Mutating an antibody Fv against ribosomal protein bS20

The site on Synechococcus small ribosomal subunit protein bS20 poses a mixed chemical problem. Its helices set nonpolar side chains among charged ones, and its loops and C-terminal tail expose backbone groups. A binder has to cover the greasy patches without leaving polar groups buried and unpaired. All structures and binding outcomes here are computed predictions, and none is measured.

Target: MANNKSSKKRVEIGERNRLQNKAYKSALRTLMKRCFTACSAYIEAPGDEAKTTLTTSLNAAFSKIDKAVKRGVMHRNAGAHQKSRLSIAVKRAIEPSVS

Starting Fv: VH: EVQLQESGPSLVKPSQTLSLTCSVTGDSVYYGLWSWIRKFPGNKLEYMGYIAMMDKISYHPSLKSRISITRDTSKNQYYLQLNSVTTEDTATYYCASTLTAVWGAGTTVTVSS VL: DIVLTQSPATLSVTPGDSVSLSCRASQSVSNYLHWYQQKSHESPRLLIKYASTLVSGIPSRFSGSGSGTDFTLSINSVETEDFGMYFCQQNRNGLRTFGGGTKLEIK

Structure prediction before any mutation:
Amino acid sequence: MANNKSSKKRVEIGERNRLQNKAYKSALRTLMKRCFTACSAYIEAPGDEAKTTLTTSLNAAFSKIDKAVKRGVMHRNAGAHQKSRLSIAVKRAIEPSVS
Amino acid sequence: EVQLQESGPSLVKPSQTLSLTCSVTGDSVYYGLWSWIRKFPGNKLEYMGYIAMMDKISYHPSLKSRISITRDTSKNQYYLQLNSVTTEDTATYYCASTLTAVWGAGTTVTVSS
Amino acid sequence: DIVLTQSPATLSVTPGDSVSLSCRASQSVSNYLHWYQQKSHESPRLLIKYASTLVSGIPSRFSGSGSGTDFTLSINSVETEDFGMYFCQQNRNGLRTFGGGTKLEIK
């Protein structure tokens, strides 16, 4: 009986954290998809406007990863892995073919 | 070193589907842009289309109703499917990497009864 | 769609001659224009990228110039191994296209 109030509060906090982490992962997936899509668009039709879109989307995804790592939502190694995926995609779009 | 190699039938009958495979070594087909190009008798080149990251595709307008380009990243391959072929599809078919800097050796496909 | 028109269709020369091949685009492609060589029984080989950048390993007798709609491939002192087909290709918009080609042949 003494812990009924504390147990309910702990369940509510756990559910809130689960929902926040799910929303975060969905937002990051959206930002990464935008960056990969911008890479394809640049390859398809190179130009200053397409490069600006690509750069802006890359910076947005990097910022989201950095904030997630700083707040403890994501381990630093997972953040580095996602940044590596983005960097490889951008490199191939801007500097294609070689090495 | 990036290397591409085409494989598939050398003879296809009219109205059938032409299916070709490009096998890639030295780079991942997941990143960049992967093309199919063909050369007709008479030395004319046609850019048929490509598949890029996020499965972005682009096809030559005259082929759009009957072409499909797909890939399998686990095999590091990408594919051409051209439906309802005619003798006018007789050509040498090439796969080519991002910006067409690296090409396969080409495969000659004849469409004939 | 961007149409690339190459001229002449055939160019007959003697080894040692210097030549220029023309590629004209129906609308501006900026510098997103590339030159390929294809010899008999070989795959196309990239010579020049982005209008004027010589690809590593290509002889310095090849050069490219132009921007917008008018482009030129120049070969200074043609050698016997240079005979074959030459194509321009653009990637300025989503549909990539080739020119009709110029055949460089021995006179």
């Amino acid at each position: 009986m003494a812990n009924n109030k504390s147990s309910k509060k702990r369940v509510e906090i756990g559910e809130r954290n689960r929902l926040q982490n799910k929303a975060y992962k969905s937002a990051l997936r959206t930002l990464m998809k935008r960056c990969f899509t911008a890479c394809s668009a640049y390859i398809e039709a190179p130009g200053d406007e397409a490069k600006t879109t690509l750069t802006t989307s890359l910076n947005a995804a990097f910022s989201k990863i950095d904030k997630a790592v700083k707040r403890g939502v994501m381990h630093r190694n997972a953040g580095a892995h996602q940044k590596s995926r983005l960097s490889i995609a951008v490199k191939r779009a801007i500097e294609p073919s070689v090495s | 070193e990036v290397q591409l190699q085409e494989s598939g039938p050398s003879l296809v009958k009219p109205s059938q589907t032409l299916s070709l495979t490009c096998s890639v070594t030295g780079d991942s087909v997941y990143y960049g842009l992967w093309s199919w190009i063909r050369k007709f008798p008479g030395n004319k080149l046609e850019y048929m289309g490509y598949i890029a990251m996020m499965d972005k595709i682009s096809y030559h307008p005259s082929l759009k109703s009957r072409i499909s380009i797909t890939r399998d990243t686990s095999k590091n391959q990408y594919y051409l499917q051209l439906n309802s072929v005619t003798t006018e599809d007789t050509a040498t078919y090439y796969c080519a990497s991002t910006l067409t800097a690296v090409w396969g050796a080409g495969t000659t496909v004849t469409v004939s009864s | 769609d961007i149409v690339l028109t190459q001229s002449p269709a055939t160019l007959s020369v003697t080894p040692g001659d210097s030549v220029s091949l023309s590629c004209r685009a129906s609308q501006s492609v900026s510098n997103y224009l590339h030159w390929y060589q294809q010899k008999s029984h070989e795959s196309p080989r990239l010579l020049i990228k982005y209008a004027s950048t010589l690809v590593s390993g290509i002889p310095s007798r090849f050069s490219g110039s132009g921007s917008g709609t008018d482009f030129t491939l120049s070969i200074n002192s043609v050698e016997t191994e240079d005979f074959g087909m030459y194509f321009c290709q653009q990637n300025r918009n989503g549909l990539r296209t080739f020119g009709g080609g110029t055949k460089l042949e021995i006179k």

HC and LC mark residues of the antibody's heavy and light chains, numbered sequentially along each chain. Unprefixed residues belong to the target. Each variant is made from the best design so far and compared with it.

Variant 1. HC M54→E changes a CDR-H2 methionine that lies against K33 and F36. Predicted binding is about the same, and the mutation is not kept. Glutamate rests on the same residues with no salt bridge to K33, while HC M53 loses contact with A89. The side chain's carbon stem may be all this spot needs.

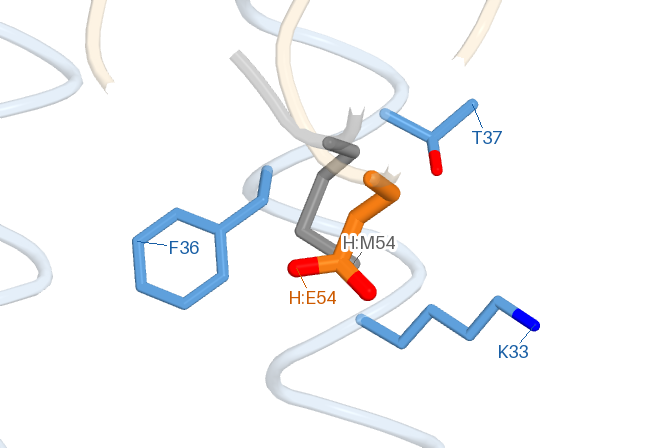
HC M54→E near K33, F36 and T37, with the old side chain gray, the new one orange and target residues blue. In every panel, a dashed line is a polar contact in that particular model; only those that persist from model to model count as bonds in the text.

Variant 2. LC R92→L replaces a CDR-L3 arginine that hydrogen-bonds to the backbone of P46. The variant is predicted to impair binding and has no reliable pose. Leucine's side chain cannot donate a hydrogen bond, which may explain the loss.

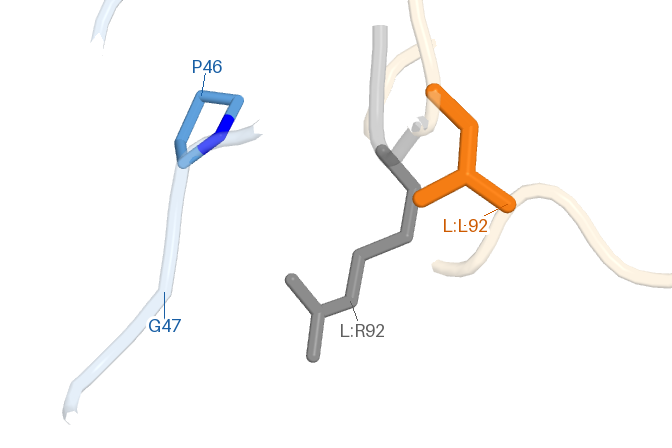
LC R92→L beside P46 and G47.

Variant 3. LC Y32→V alters a CDR-L1 ring resting on P46, and LC N91→E a CDR-L3 residue grazing E44, A45 and P46. Together they are predicted to impair binding, and the pose is uncertain. Lost ring packing or repulsion from E44 could be responsible.

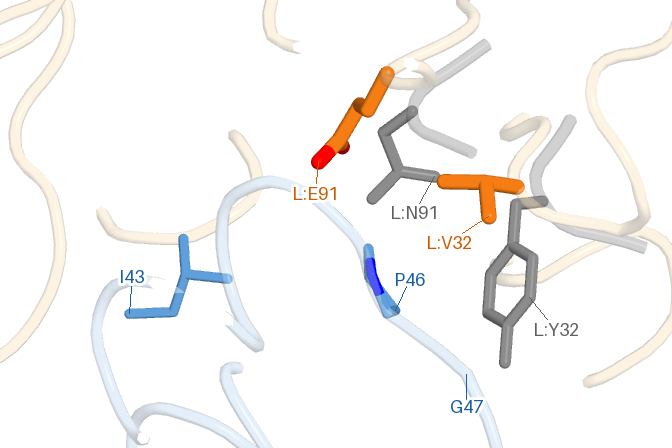
LC N91→E and LC Y32→V with I43, P46 and G47.

Variant 4. LC N91→T and LC N93→R change CDR-L3 asparagines that brush E44 and A45, the former also P46. The pair is predicted to improve binding and is carried forward. Both new residues still make only glancing contact, so the contacts do not explain the gain. Positive charge near E44 might help.

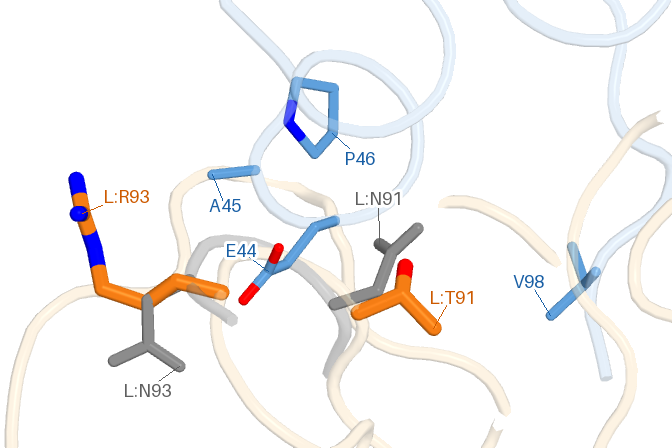
LC N91→T and LC N93→R with E44, A45, P46 and V98.

Variant 5. HC Y31→F edits a CDR-H1 tyrosine lying on I88, A89 and R92, while HC Y50→R replaces a CDR-H2 tyrosine that packs against E44 and hydrogen-bonds to it. This is predicted to impair binding severely, with no trustworthy pose. Arginine might suit E44 in charge yet fit poorly, but the missing HC Y31 hydroxyl could also matter.

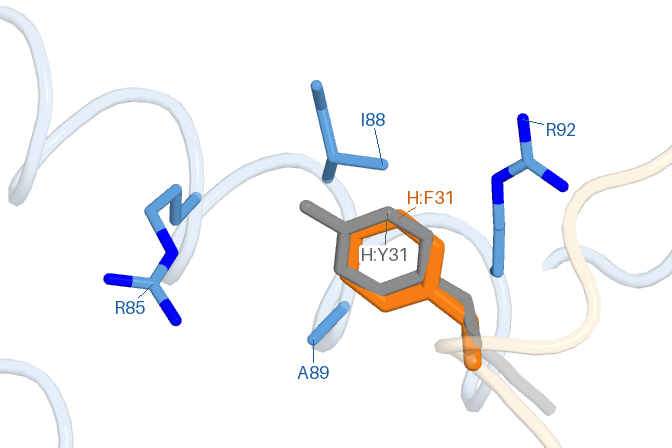
HC Y31→F among R85, I88, A89 and R92.

Variant 6. HC V102→E changes a CDR-H3 residue just touching S99, and LC Y32→H changes the ring on P46. The combination is predicted to impair binding. Glutamate hydrogen-bonds to S99, and histidine still meets P46. The new bond may not repay the cost of desolvating a charge, or the smaller ring may cover proline less well.

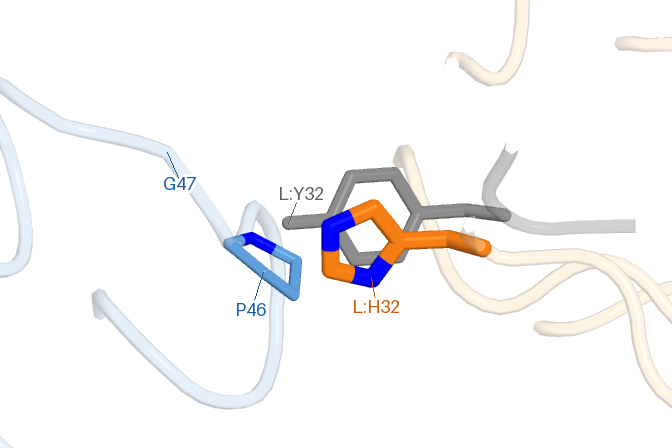
LC Y32→H beside P46 and G47.

Variant 7. HC Y50→P removes the tyrosine bonded to E44, and HC T100→S trims a CDR-H3 residue grazing S97. The two are predicted to impair binding. Neither new residue holds a steady contact. HC S58 gains a hydrogen bond to E44, but HC K56 loses its salt bridge there and HC M53 its backbone bond to S40, suggesting that proline disturbs CDR-H2.

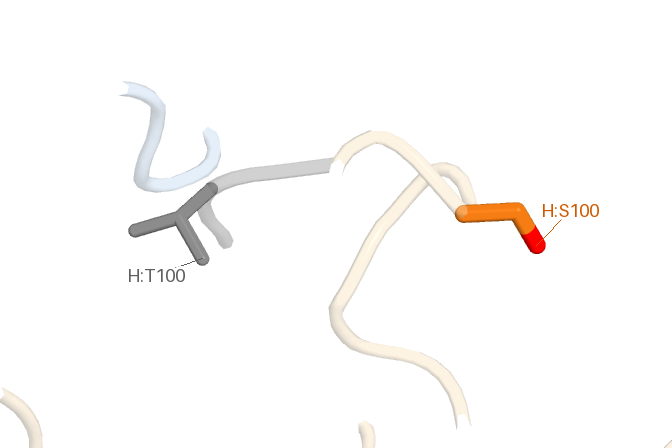
HC T100→S, with the old binder overlaid on the new pose and no target residue close enough to draw.

Variant 8. HC A52→L enlarges a CDR-H2 alanine that scarcely reaches S40. This single mutation is predicted to improve binding greatly and is kept. Leucine packs against S40, I43 and E44, apparently filling empty space along the helix with nonpolar surface.

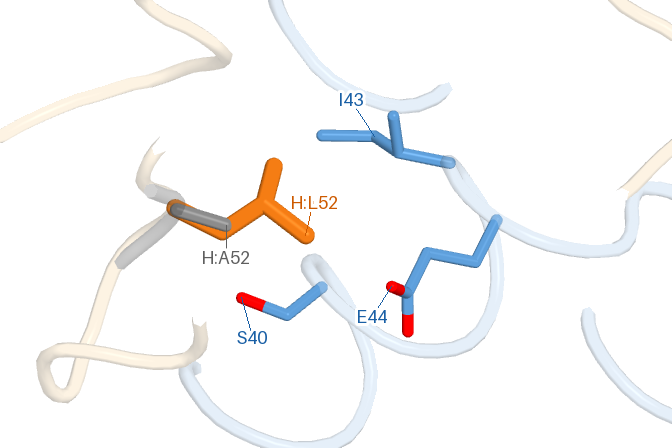
HC A52→L with S40, I43 and E44.

Variant 9. HC T98→D changes a CDR-H3 residue whose backbone bonds to that of S97, and LC G94→K a CDR-L3 glycine now grazing E44. They are predicted to impair binding sharply. Aspartate makes no steady contact, and the backbone bonds to the tail rearrange. Lysine packs against E44 without a salt bridge and may crowd a loop that needs glycine.

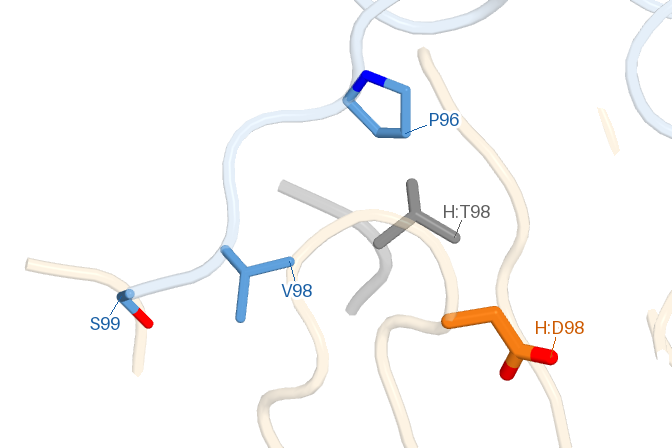
HC T98→D near P96, V98 and S99.

Variant 10. HC G32→W replaces a CDR-H1 glycine in light contact with I43 and R92. HC M53→Q replaces a methionine that lies on F36, C39 and A89 and bonds to S40 through its backbone. The variant is predicted to impair binding heavily. Tryptophan reaches I43, A89 and R92, but HC Y31 loses I88 and A89. Glutamine hydrogen-bonds to S40 and the F36 backbone. Crowding, or polarity on a greasy patch, probably outweighs these new contacts.

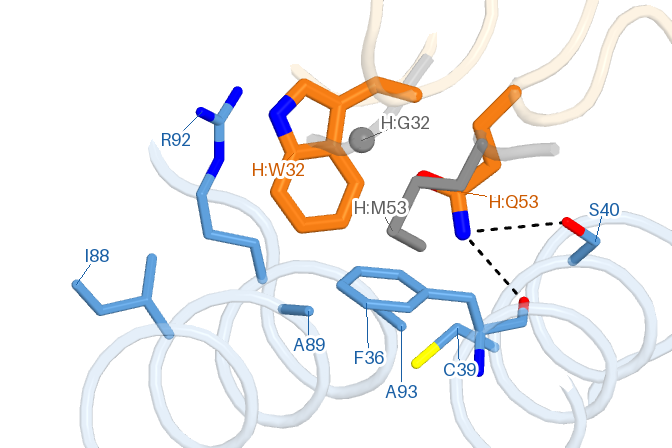
HC M53→Q and HC G32→W with F36, C39, S40, I88, A89, R92 and A93.

Variant 11. HC M54→L revisits the residue on K33 and F36, and HC T98→H the one backbone-bonded to S97. Predicted binding is essentially unchanged, and neither is kept. Leucine preserves methionine's contacts, again suggesting a tolerant position. Histidine trades the backbone bond for packing on I43 and P96.

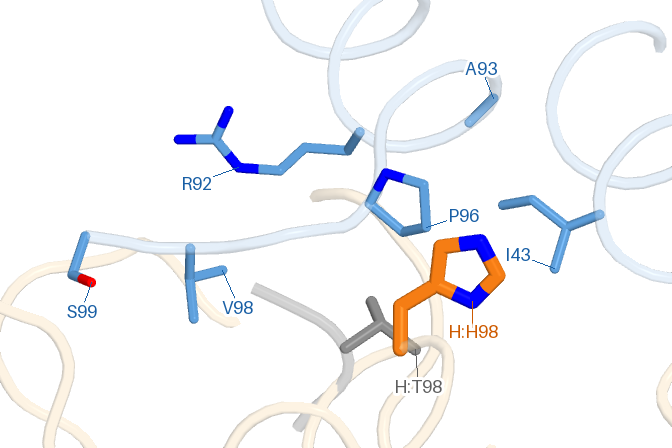
HC T98→H with I43, R92, A93, P96, V98 and S99.

Variant 12. HC Y31→L replaces the ring now covering R85, I88 and A89, and HC A96→I enlarges a CDR-H3 residue at the fringe of S99. The pair is predicted to impair binding. Leucine contacts F36 instead, while isoleucine still only skims S99. Uncovering the helix is a plausible cause, though CDR-H3's bonds to the tail also shift.

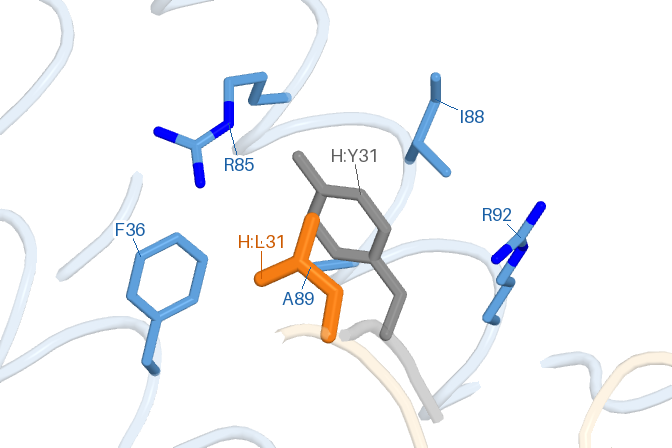
HC Y31→L with F36, R85, I88, A89 and R92.

Variant 13. HC T100→G removes a side chain brushing S97, and LC R92→K swaps the donor to the P46 backbone. Predicted binding stays level, so the best design so far stands. Glycine has no steady contact, and lysine keeps the hydrogen bond. Given variant 2, a long cationic donor seems to be what suits this spot.

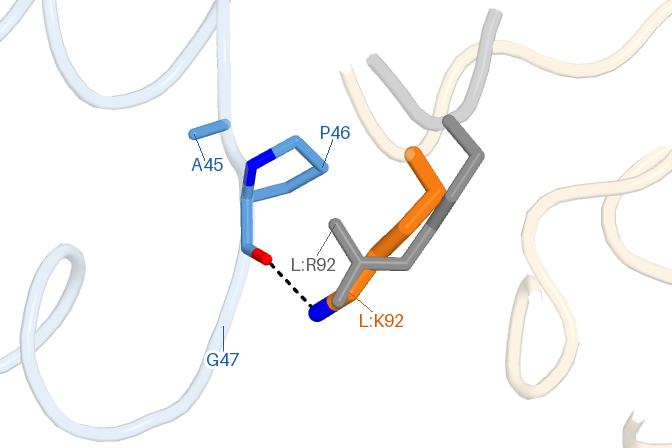
LC R92→K beside A45, P46 and G47.

Variant 14. HC Y50→L replaces the tyrosine on E44, and LC Q89→L a CDR-L3 glutamine grazing V98 and S99. These are predicted to impair binding. LC L89 packs against S99, but HC L50 only brushes I43. Losing the ring and hydroxyl at E44 is the likely cost.

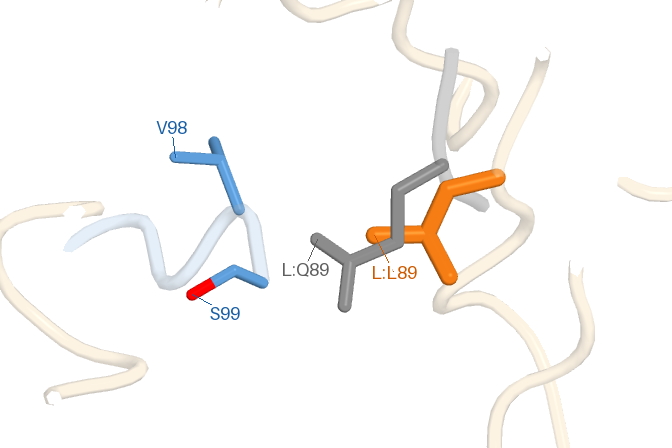
LC Q89→L with V98 and S99.

Variant 15. HC G32→D changes the glycine near I43 and R92, and LC Y50→D a CDR-L2 ring resting on V98. This variant is predicted to impair binding. Neither aspartate keeps a steady contact, and some backbone bonds to the tail disappear. Carboxylates probably make poor neighbours for I43 and V98.

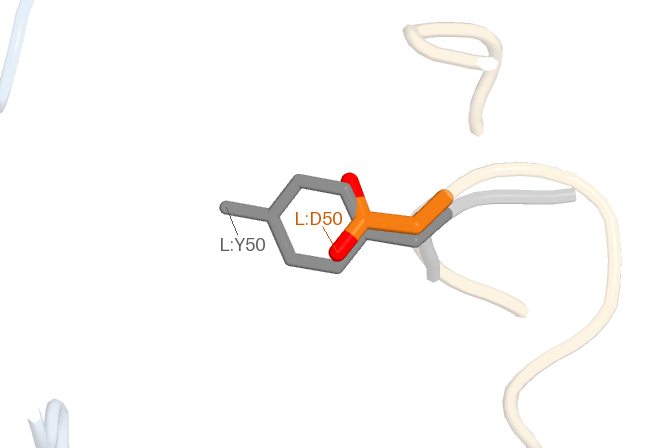
LC Y50→D, with the old binder overlaid on the new pose and no target residue close enough to draw.

Variant 16. HC Y30→F changes a CDR-H1 tyrosine now barely reaching F36 and R85, and HC T98→D the residue backbone-bonded to S97. Together they are predicted to improve binding, and both are kept. Phenylalanine packs against F36. Aspartate has no steady contact, but HC L99 gains I43 and P96 as some backbone bonds to the tail are lost. Either change could help. Since variant 9 also has HC T98→D, LC G94→K looks the likelier problem there.

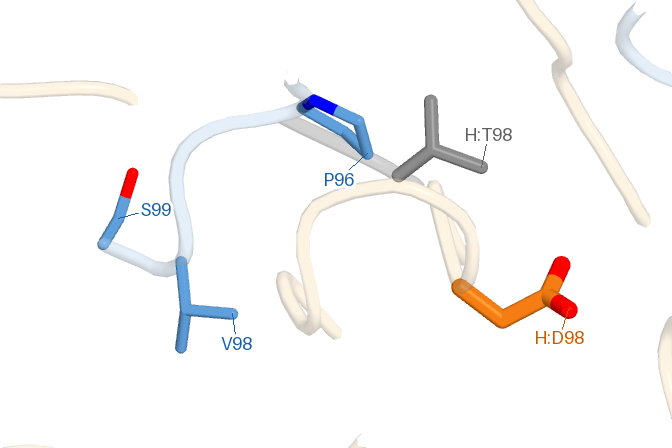
HC T98→D near P96, V98 and S99.

Variant 17. HC L52→I swaps the leucine on S40, I43 and E44 for its isomer. The mutation is predicted to impair binding. Isoleucine retains S40 and I43 but misses E44, and HC M53 loses F36, although LC R96 gains a bond to the I43 backbone. Branching nearer the backbone seems to fit this space less well.

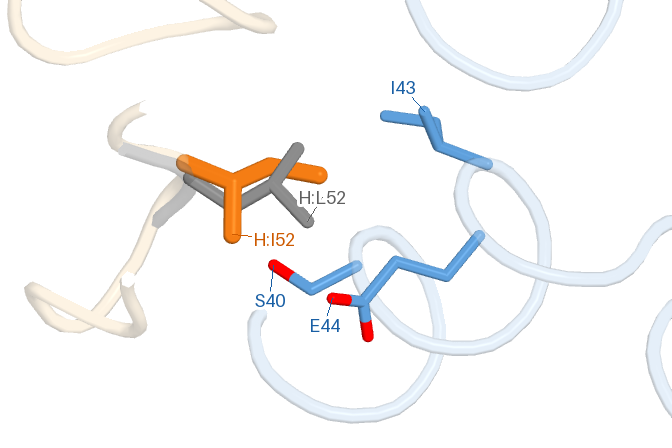
HC L52→I with S40, I43 and E44.

The best design overall is variant 16, carrying HC Y30→F, HC A52→L, HC T98→D, LC N91→T and LC N93→R. It has a confidently modelled interface and is predicted to bind far better than the starting Fv.

Final Fv: VH: EVQLQESGPSLVKPSQTLSLTCSVTGDSVFYGLWSWIRKFPGNKLEYMGYILMMDKISYHPSLKSRISITRDTSKNQYYLQLNSVTTEDTATYYCASDLTAVWGAGTTVTVSS VL: DIVLTQSPATLSVTPGDSVSLSCRASQSVSNYLHWYQQKSHESPRLLIKYASTLVSGIPSRFSGSGSGTDFTLSINSVETEDFGMYFCQQTRRGLRTFGGGTKLEIK

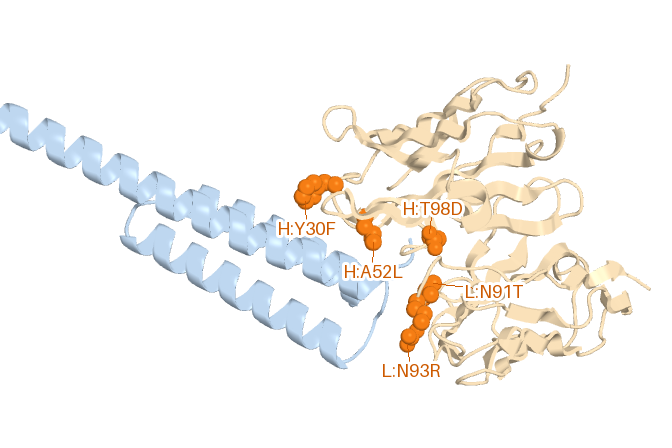
The final complex, with the target pale blue, the binder pale orange and side chains that differ from the start as orange spheres.

For this target, the predictions favor well-fitted nonpolar cover on the helices with a few polar anchors. The clearest preference is HC L52 over S40, I43 and E44, where alanine appears too small and isoleucine less well shaped. They also favor a long cationic donor, such as LC R92, for the P46 backbone. HC M54 tolerates substitution.

Evidence from paired mutations is less certain. It favors HC F30 and HC M53 on F36, HC Y31 across R85, I88 and A89, HC Y50 at E44, and LC Y32 on P46. The final model also pairs HC K56 with E44 and HC D27 with R92, lays HC L99 across I43, R92 and P96, and surrounds V98 with nonpolar side chains.

The predictions argue against replacing HC G32 or LC G94 with bulky or charged residues, removing the tyrosines that cover the site, and trading nonpolar packing for extra hydrogen bonds.